# Substitutions in a minibinder against a Gordonia DUF222 protein

The target is a DUF222 domain-containing protein from Gordonia, or possibly one domain of it.

Target sequence: MPEAHDLTDAWLVDATRQLADPPGDVDRLISSISAGLNRIRRPARALATDGLRIKITDAILKQMIAIRTRRQLGRLVVFAAIDGAGDTITGIRVGLVARYADDLIALSDRVRDIVEDILLETIGPDSSAEARRNIAVRWQDVYTREWLSGL

Starting minibinder: MSEEELKRKLREVVYTLLDMRRKGEIRNKSEVRIAAARMMYAPEFIAVLSEEEREFIVDQIVDFF

The predicted pose of the binder on its target:
């Protein structure tokens, strides 16, 4: 068994890795991303509801849509847009990752049902009436390697 | 989520992708983009980042790789 060969290779691999991907370069990337985000970020939008003192934001709605869709359908939401002006909502656009052989019509109907249920539970029937009529669902292709699709 | 917590989570994303590249699980920028985009669409990021912000993050990460 050539044990000395293993020690030499480990040193070379570690030195090469440090040169290719040093920790300082990652910190610079993260700092640059953070600075760029500060220039384009928008505050969460508070939404009108039917209930007294119920506080819901577009950010909370997006999170609920993503969580419930993943839990109930096993599909990732890749975007959610809460359309409207000020504190009103007029529509919801949801994009999801498709899988091979999905019945996209049936799944779209189920996604719309999930979104409608969320709107009724949070916003209420009156304030969400227009949005519930305008739920658009779009499906995006994803890279086909099995382990990437499972993320 | 605070700015510092977001930085920490983004650092975790980048190190995960670097580990995947080291292991050969991602092999080019297109595969980096797909993996990064999927990580950015986790519910915790969707709640605090807009679509535009997540796309910006993915673009920056892809350029880094």
């Amino acid at each position: 068994m050539p044990e000395a060969h293993d020690l030499t290779d480990a040193w070379l691999v570690d030195a090469t890795r440090q040169l290719a991907d040093p920790p300082g370069d990652v910190d610079r990337l993260i700092s640059s991303i953070s600075a760029g985000l500060n220039r384009i970020r928008r505050p969460a939008r508070a939404l009108a509801t039917d209930g007294l003192r119920i506080k819901i934001t577009d950010a909370i709605l997006k999170q609920m849509i993503a969580i419930r869709t993943r839990r109930q359908l096993g599909r990732l939401v890749v975007f959610a847009a809460i359309d409207g002006a000020g504190d009103t909502i007029t529509g919801i656009r949801v994009g999801l990752v498709a899988r091979y052989a999905d019945d996209l019509i049936a799944l779209s109907d189920r996604v719309r049902d999930i979104v409608e249920d969320i709107l009724l539970e949070t916003i209420g029937p009156d304030s969400s009436a227009e949005a519930r009529r305008n739920i658009a669902v779009r499906w995006q292709d994803v890279y086909t390697r099995e382990w990437l699709s499972g993320l | 989520m605070s700015e510092e917590e977001l930085k920490r989570k983004l650092r975790e994303v980048v190190y995960t992708l670097l580990d995947m590249r080291r292991k050969g699980e991602i092999r080019n920028k297109s595969e980096v983009r797909i993996a990064a985009a999927r990580m950015m669409y986790a519910p915790e990021f969707i709640a605090v980042l807009s679509e535009e912000e997540r796309e910006f993050i993915v673009d920056q990460i892809v350029d880094f790789f």

All structures and outcomes here are model predictions, untested by experiment.

## Ile34Ala, Glu53Ala and Ile57Thr

In the binder's second helix, Ile34 lies against target Tyr143 and Leu148. In its fourth, Glu53 touches target Leu37 and Ile40 and salt-bridges Arg41, while Ile57 meets Ile33 and Leu37. With all three shortened, the modelled interaction gets much stronger, and this variant becomes the incumbent.

Ala34 loses contact, Ala53 keeps target Ile40, and Thr57 keeps Ile33. The binder shifts, bringing its Leu49 onto target Leu37 and Arg41. Smaller side chains may permit better seating, though no single substitution can be credited.

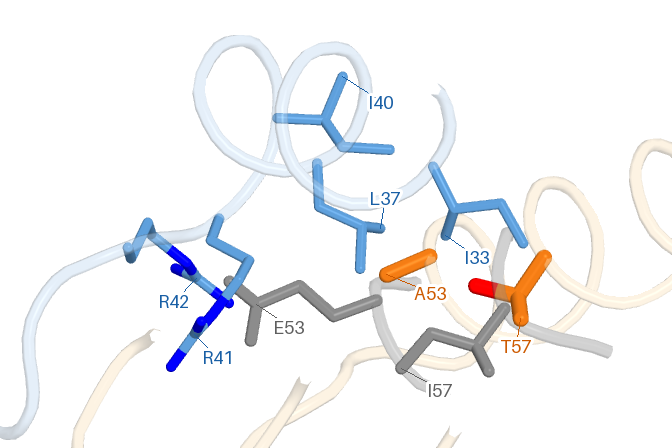
Glu53Ala and Ile57Thr near target Ile33, Leu37, Ile40 and Arg41, with old side chains gray, new ones orange and target residues blue. Here and below, any dashes link polar atoms that lie close in one sampled model; the text follows the consensus of the predictions, so the two can differ.

## Leu18Gln, Lys29Ser and Phe64Tyr

Leu18, in the first helix, grazes target Val26; Lys29 has no steady partner; and Phe64 rests on target Asp25, Val26 and Leu29. Predicted affinity is essentially unchanged, so the incumbent stays. Gln18 and Tyr64 both hydrogen-bond to target Asp21, but Tyr64 loses Val26, perhaps an even trade. Ser29 remains unengaged.

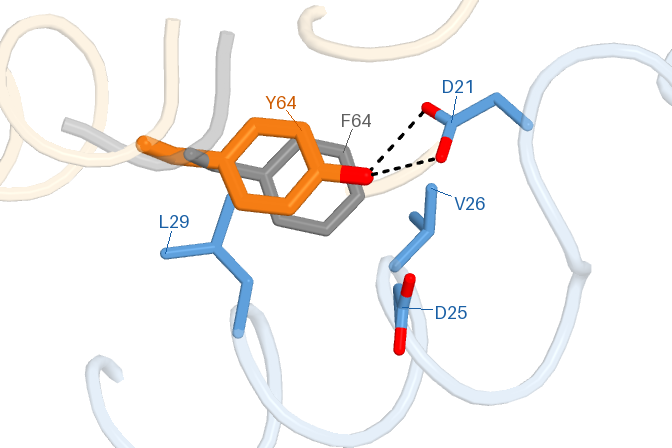
Phe64Tyr beside target Asp21, Asp25, Val26 and Leu29.

## Pro43Ile, Glu44Asn and Glu52Val

Pro43, in the third helix, sits against target Ala66 and Ile67, while Glu44 and Glu52 brush target Gln63 and Ile40, respectively. The variant ranks far lower. It cannot be placed reliably, so its contacts are unknown, although the rigid proline may have helped shape that helix.

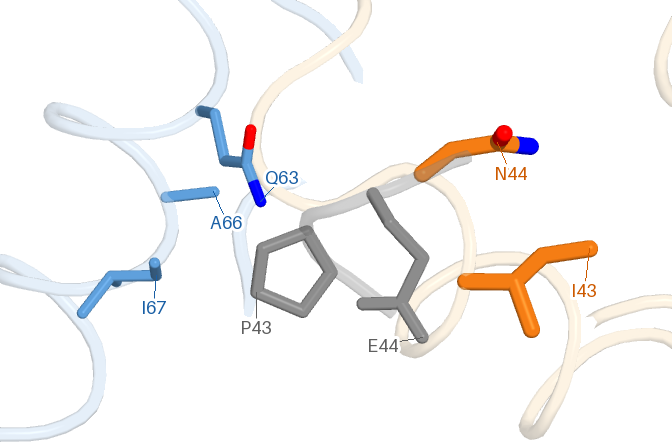
Pro43Ile and Glu44Asn, overlaid on the earlier pose, near target Gln63, Ala66 and Ile67.

## Leu18Lys and Ala53Glu

Leu18 skims target Val26, and Ala53 touches target Ile40. Charging both is predicted to destabilize the complex severely. Lys18 salt-bridges target Asp21 and Glu53 reaches Leu37, Ile40 and Arg41, but binder Ala47 leaves target Ala59. A carboxylate may be costly beside those aliphatic side chains, though the lysine could also be responsible.

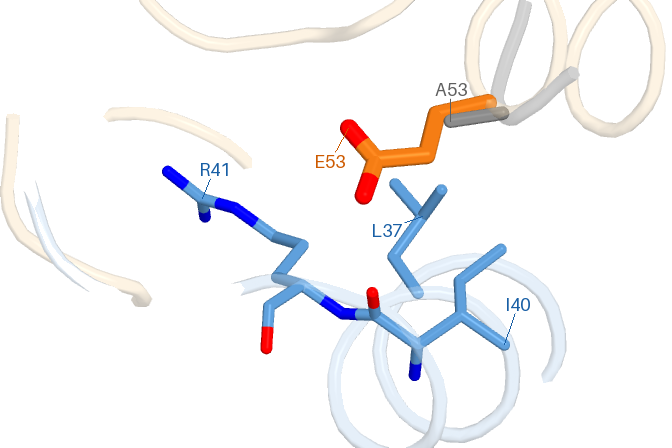
Ala53Glu with target Leu37, Ile40 and Arg41.

## Leu18Gln and Phe64Tyr

This pair returns without Lys29Ser, again replacing residues that touch target Val26. It ranks about level with the incumbent, which is retained. Tyr64 keeps target Asp25 and Leu29, and Gln18 only grazes Asp21 and Val26. The earlier hydrogen bonds are absent, suggesting they matter little.

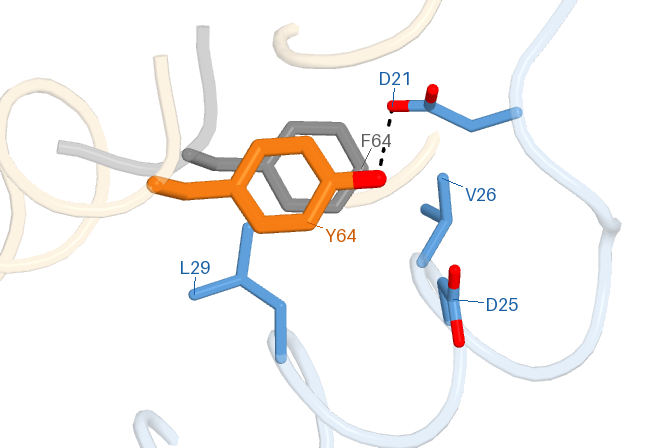
Phe64Tyr among target Asp21, Asp25, Val26 and Leu29.

## Leu6Val, Arg38Asn and Tyr41His

Binder Leu6 lightly touches target Leu37 and Arg41, Arg38 has no steady partner, and binder Tyr41 covers target Leu76 and Val78. Predicted affinity decreases sharply. His41 keeps both contacts and hydrogen-bonds to the Val78 backbone, while Asn38 reaches target Leu148. However, the pose shifts, separating binder Ala47 from target Ala59 and Leu49 from Arg41, which may outweigh those gains.

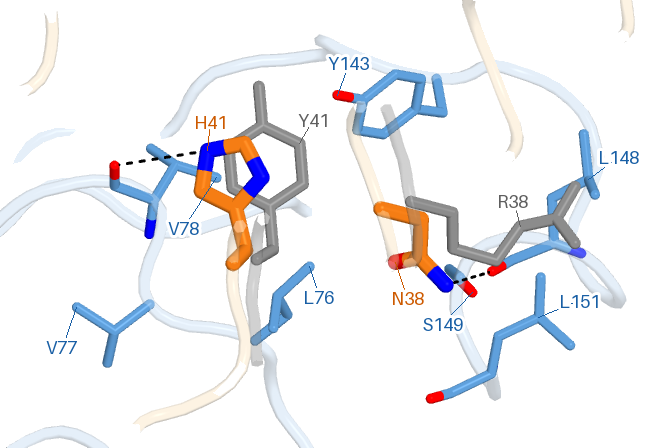
Tyr41His and Arg38Asn near target Leu76, Val78 and Leu148.

## Ala47Ser, Glu51Pro and Glu52Phe

Ala47 nestles against target Ala59 and Gln63, Glu51 has no steady contact, and Glu52 brushes target Ile40. The variant badly underperforms in silico. Ser47 keeps both partners, Pro51 grazes target Phe79, and Phe52 leans on Ile40, so the contacts offer little explanation. Proline might disturb the fourth helix, or serine might suit its site poorly.

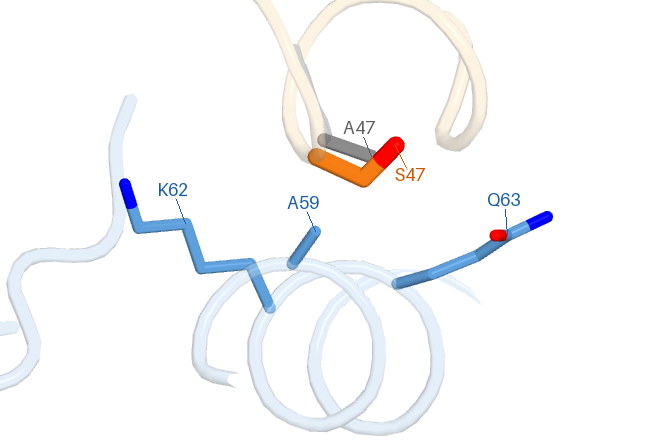
Ala47Ser facing target Ala59, Lys62 and Gln63.

## Tyr15Met, Ala47Leu and Ala53Arg

Tyr15 contacts target Val26, Ala47 contacts Ala59 and Gln63, and Ala53 contacts Ile40. The modelled interaction gets much weaker. Met15 keeps Val26, but Leu47 makes only glancing contacts and Arg53 approaches the like-charged target Arg41. The binder moves, its Pro43 leaving target Ala66 and Ile67 and its Leu49 leaving Leu37. Crowding and repulsion are both plausible causes.

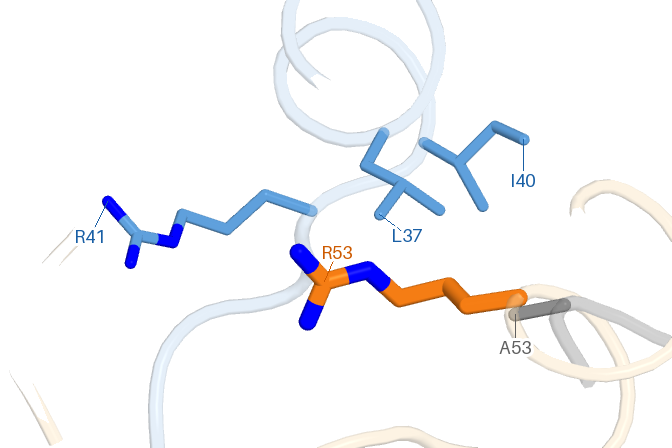
Ala53Arg near target Leu37, Ile40 and Arg41.

## Tyr41Glu and Ile46Val

Binder Tyr41 and Ile46 both lie on target Val78, the tyrosine also touching Leu76. This pair ranks far below the incumbent. Neither replacement holds a steady contact, and in the shifted pose binder Pro43 and Ala47 lose packing too. A charge and a shorter side chain probably leave this hydrophobic patch poorly covered.

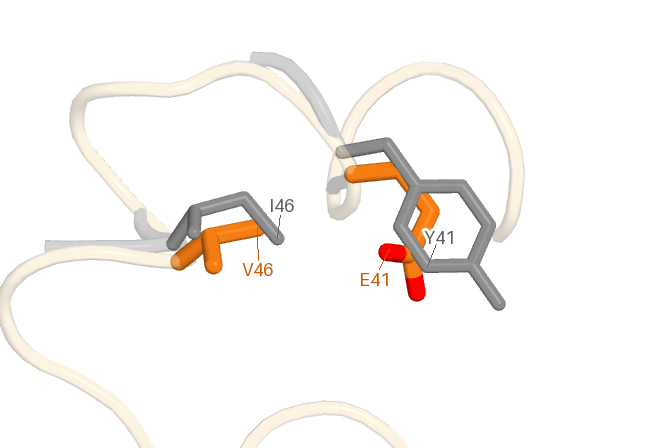
Tyr41Glu and Ile46Val, with the old binder overlaid on the new pose and no target residue near enough to draw.

## Ala42Ser, Ala53Glu and Thr57Val

Ala42 is an unengaged loop residue, while Ala53 touches target Ile40 and Thr57 touches target Ile33. Predicted affinity decreases steeply. Glu53 regains its salt bridge to target Arg41 and Val57 adds Leu37, but the binder shifts and its Pro43, Ile46 and Ala47 each lose a partner. Restoring the fourth helix's earlier contacts seems to come at the third helix's expense.

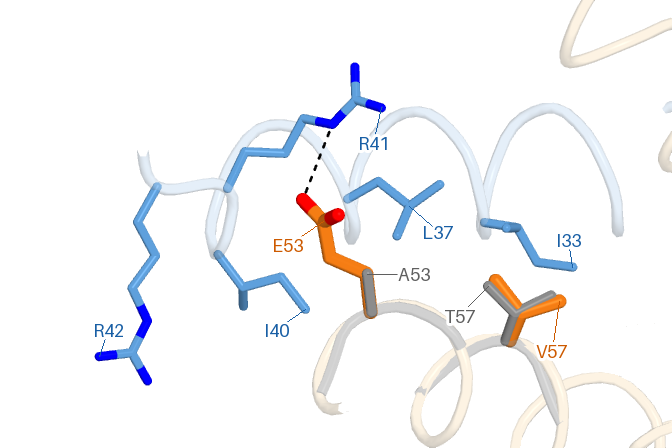
Ala53Glu and Thr57Val near target Ile33, Leu37, Ile40 and Arg41, with the old binder overlaid on the new pose.

## Arg11Asn, Arg38Lys and Val48Leu

Arg11 salt-bridges target Asp27, Arg38 is unengaged, and Val48 skims target Arg41 and Ala59. Together these substitutions are predicted to destabilize the complex. Lys38 gains target Leu151 and a hydrogen bond to the Leu148 backbone, while Leu48 changes little. Asn11 cannot keep the salt bridge, the likeliest cost.

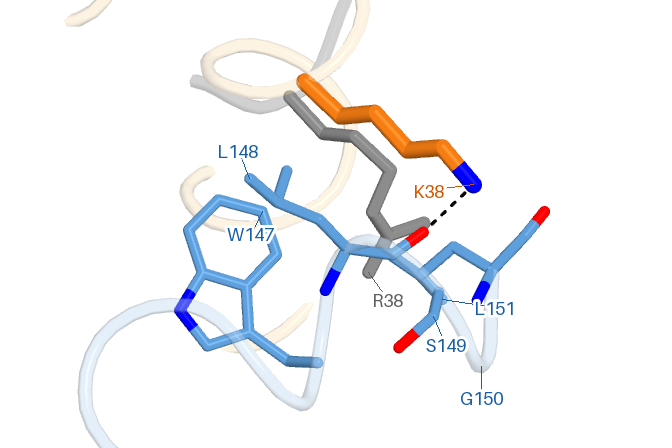
Arg38Lys alongside target Trp147, Leu148 and Leu151.

## Leu6Phe and Pro43Glu

Leu6 grazes target Leu37 and Arg41, and Pro43 rests on target Ala66 and Ile67. The variant falls far short of the incumbent in silico. Phe6 meets Leu37 and Glu43 keeps the proline's partners, but the pose changes, costing binder Ala47, Leu49 and Arg54 contacts. Either the added bulk or a charge against nonpolar residues could unseat the binder.

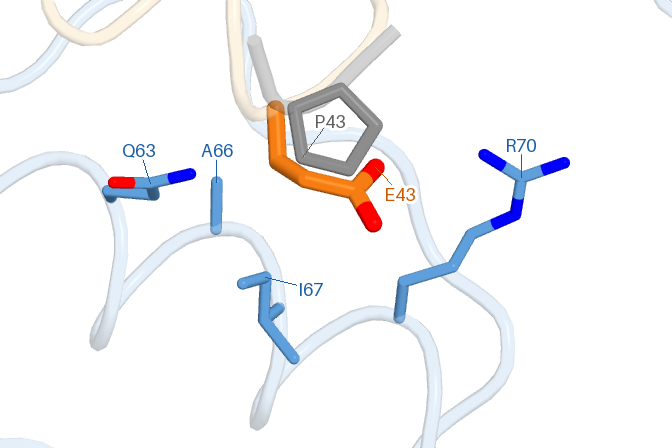
Pro43Glu near target Gln63, Ala66, Ile67 and Arg70.

## Ala34Arg and Tyr41Leu

Ala34 has no steady partner, whereas binder Tyr41 lies on target Leu76 and Val78. Predicted affinity increases, and both substitutions enter the incumbent. Arg34 reaches target Leu151, Leu41 meets Leu148, and binder Ile46 gains target Ala66. A compact hydrophobe may let the third helix settle, even though binder Arg38 now approaches target Arg70.

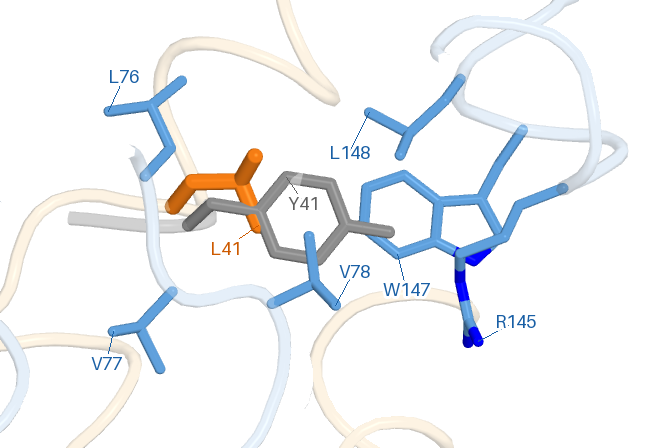
Tyr41Leu amid target Leu76, Val78, Trp147 and Leu148.

## Leu41Tyr and Phe64Tyr

Binder Leu41 touches target Leu148, and Phe64 touches target Asp25, Val26 and Leu29. With tyrosine at both, the modelled interaction gets weaker. Tyr41 returns to target Leu76 and Val78, Tyr64 loses Val26, and binder Ala37 and Ile46 leave target Trp147 and Ala66, respectively. Since Tyr64 appeared in neutral variants, position 41 is the likelier cause.

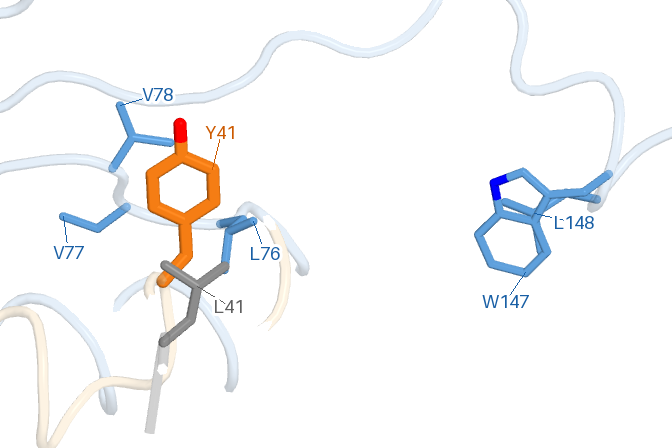
Leu41Tyr with target Leu76, Val78, Trp147 and Leu148.

## Leu18Gln, Leu41Tyr and Phe64Tyr

The same tyrosine substitutions are joined by one at Leu18, which skims target Asp21 and Val26. This combination ranks lower than the incumbent. Gln18 and Tyr64 hydrogen-bond to Asp21, and Tyr41 meets target Val78 and Trp147, but binder Ile46 again loses target Ala66. That repetition supports leucine at binder position 41.

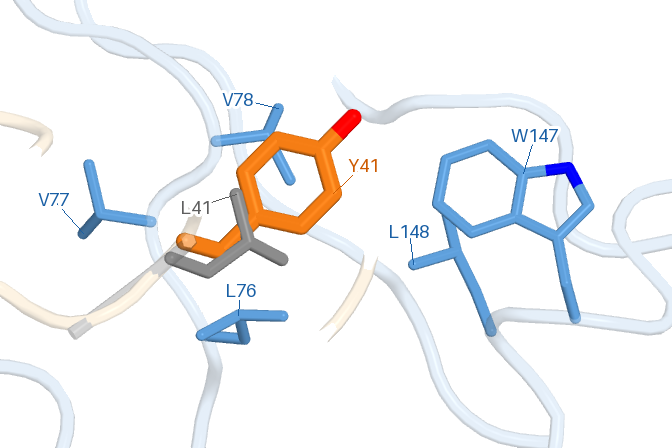
Leu41Tyr near target Val78, Trp147 and Leu148.

## Phe45Met, Ala47Ser and Leu49Thr

Phe45 makes no steady target contact, Ala47 meets target Ala59 and Gln63, and the loop residue Leu49 lies on target Leu37 and Arg41. Heavy destabilization of the complex is predicted. Ser47 keeps its partners, but Thr49 loses both and the pose shifts. Threonine is probably too short and polar here, although Met45 could also loosen the binder's core.

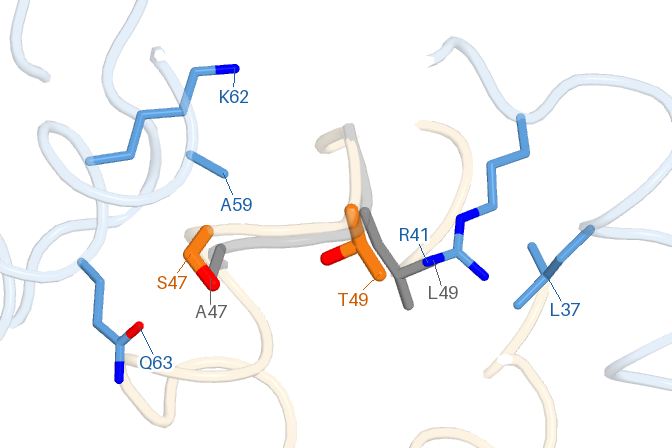
Ala47Ser and Leu49Thr near target Leu37, Arg41, Ala59 and Gln63.

## Leu18Gln, Arg54Asn and Phe64Tyr

Leu18 and Phe64 both border target Val26, while Arg54 hydrogen-bonds to the backbone of target Val78. The variant outperforms the incumbent in silico and replaces it. Gln18 grazes Val26, Tyr64 keeps target Asp25 and Leu29, and Asn54 has no steady contact. The other two substitutions were neutral on an earlier incumbent, which points tentatively to Asn54, but the contacts do not explain the gain.

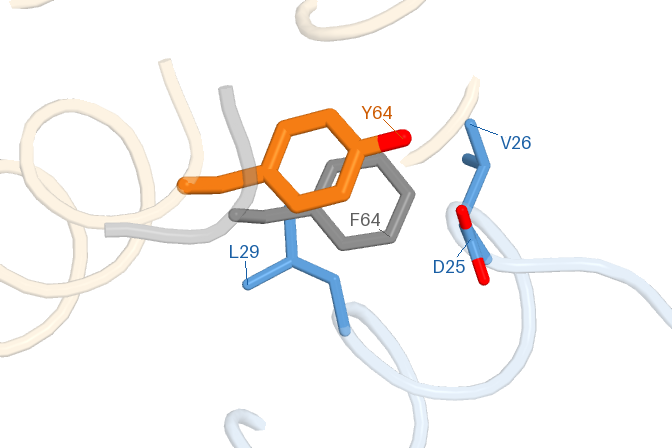
Phe64Tyr against target Asp25, Val26 and Leu29.

## Arg38Met, Glu51Phe and Ala53Phe

Arg38 brushes target Leu76, Glu51 now rests on target Phe79, and Ala53 skims target Leu37 and Ile40. Predicted affinity decreases greatly. Met38 and Phe53 engage those neighbors more fully, and Phe51 spans target Val78, Phe79 and Trp147. Yet binder Leu49 loses target Arg41, so the extra bulk may disturb the fit.

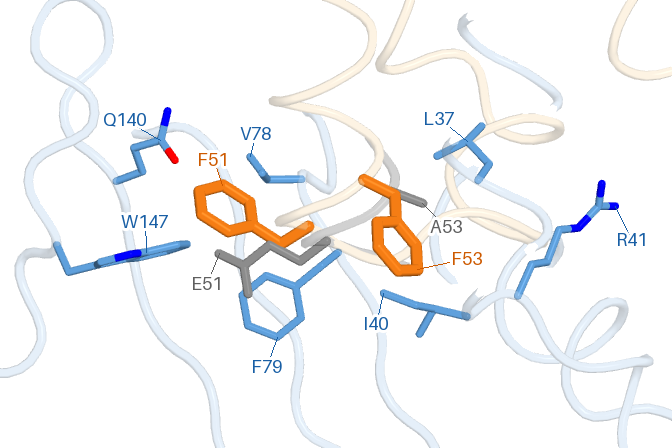
Glu51Phe and Ala53Phe among target Leu37, Ile40, Val78, Phe79 and Trp147.

## Lys7Asp, Tyr15Met and Arg33Val

Lys7 lies along target Ile30 and Ser34, Tyr15 covers target Val26, and binder Arg33 is unengaged. The variant ranks far lower, with no trustworthy placement from which to read contacts. Aspartate lacks lysine's long aliphatic stem, which might matter beside Ile30, but any of the three could be responsible.

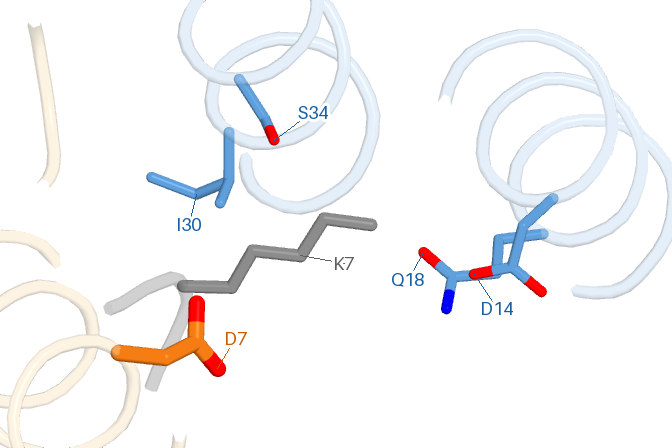
Lys7Asp, overlaid on the earlier pose, near target Asp14, Gln18, Ile30 and Ser34.

## What the target wants

The best design carries Leu18Gln, Ile34Arg, Tyr41Leu, Glu53Ala, Arg54Asn, Ile57Thr and Phe64Tyr. It ranks far higher than the start and has a confidently predicted interface.

Final sequence: MSEEELKRKLREVVYTLQDMRRKGEIRNKSEVRRAAARMMLAPEFIAVLSEEANEFTVDQIVDYF

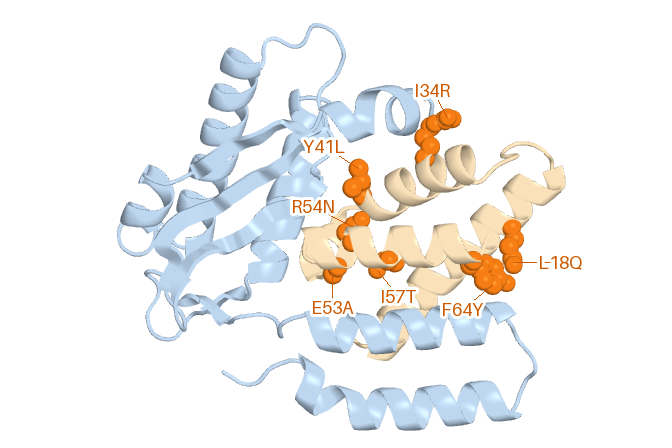
The final complex, with the target pale blue, the binder pale orange and side chains that differ from the start as orange spheres.

The predictions favor largely nonpolar coverage of two target surfaces. Along the helical stretch from target Asp25 to Ile40, the binder supplies Val14, Tyr15, Leu49, Phe56 and an aromatic ring at 64. Its Thr57 and Gln60 meet target Ile33, Lys7 lies across Ile30, and Arg11 pairs with Asp27.

On the second surface, binder Leu41 covers target Leu76 and Val78 in the final model, and Ile46 bridges Ala66, Val77 and Val78. Binder Pro43 sits on target Ala66 and Ile67, Ala47 on Ala59 and Gln63, and Glu51 on Phe79.

With the caveat that substitutions always came in groups, the predictions favor alanine at binder positions 47 and 53, proline at 43, and aliphatic residues at 41, 46 and 49. They disfavor bulk or charge at 53, polar replacements at 41 and 49, and new salt bridges or hydrogen bonds that come at the cost of the third helix's packing.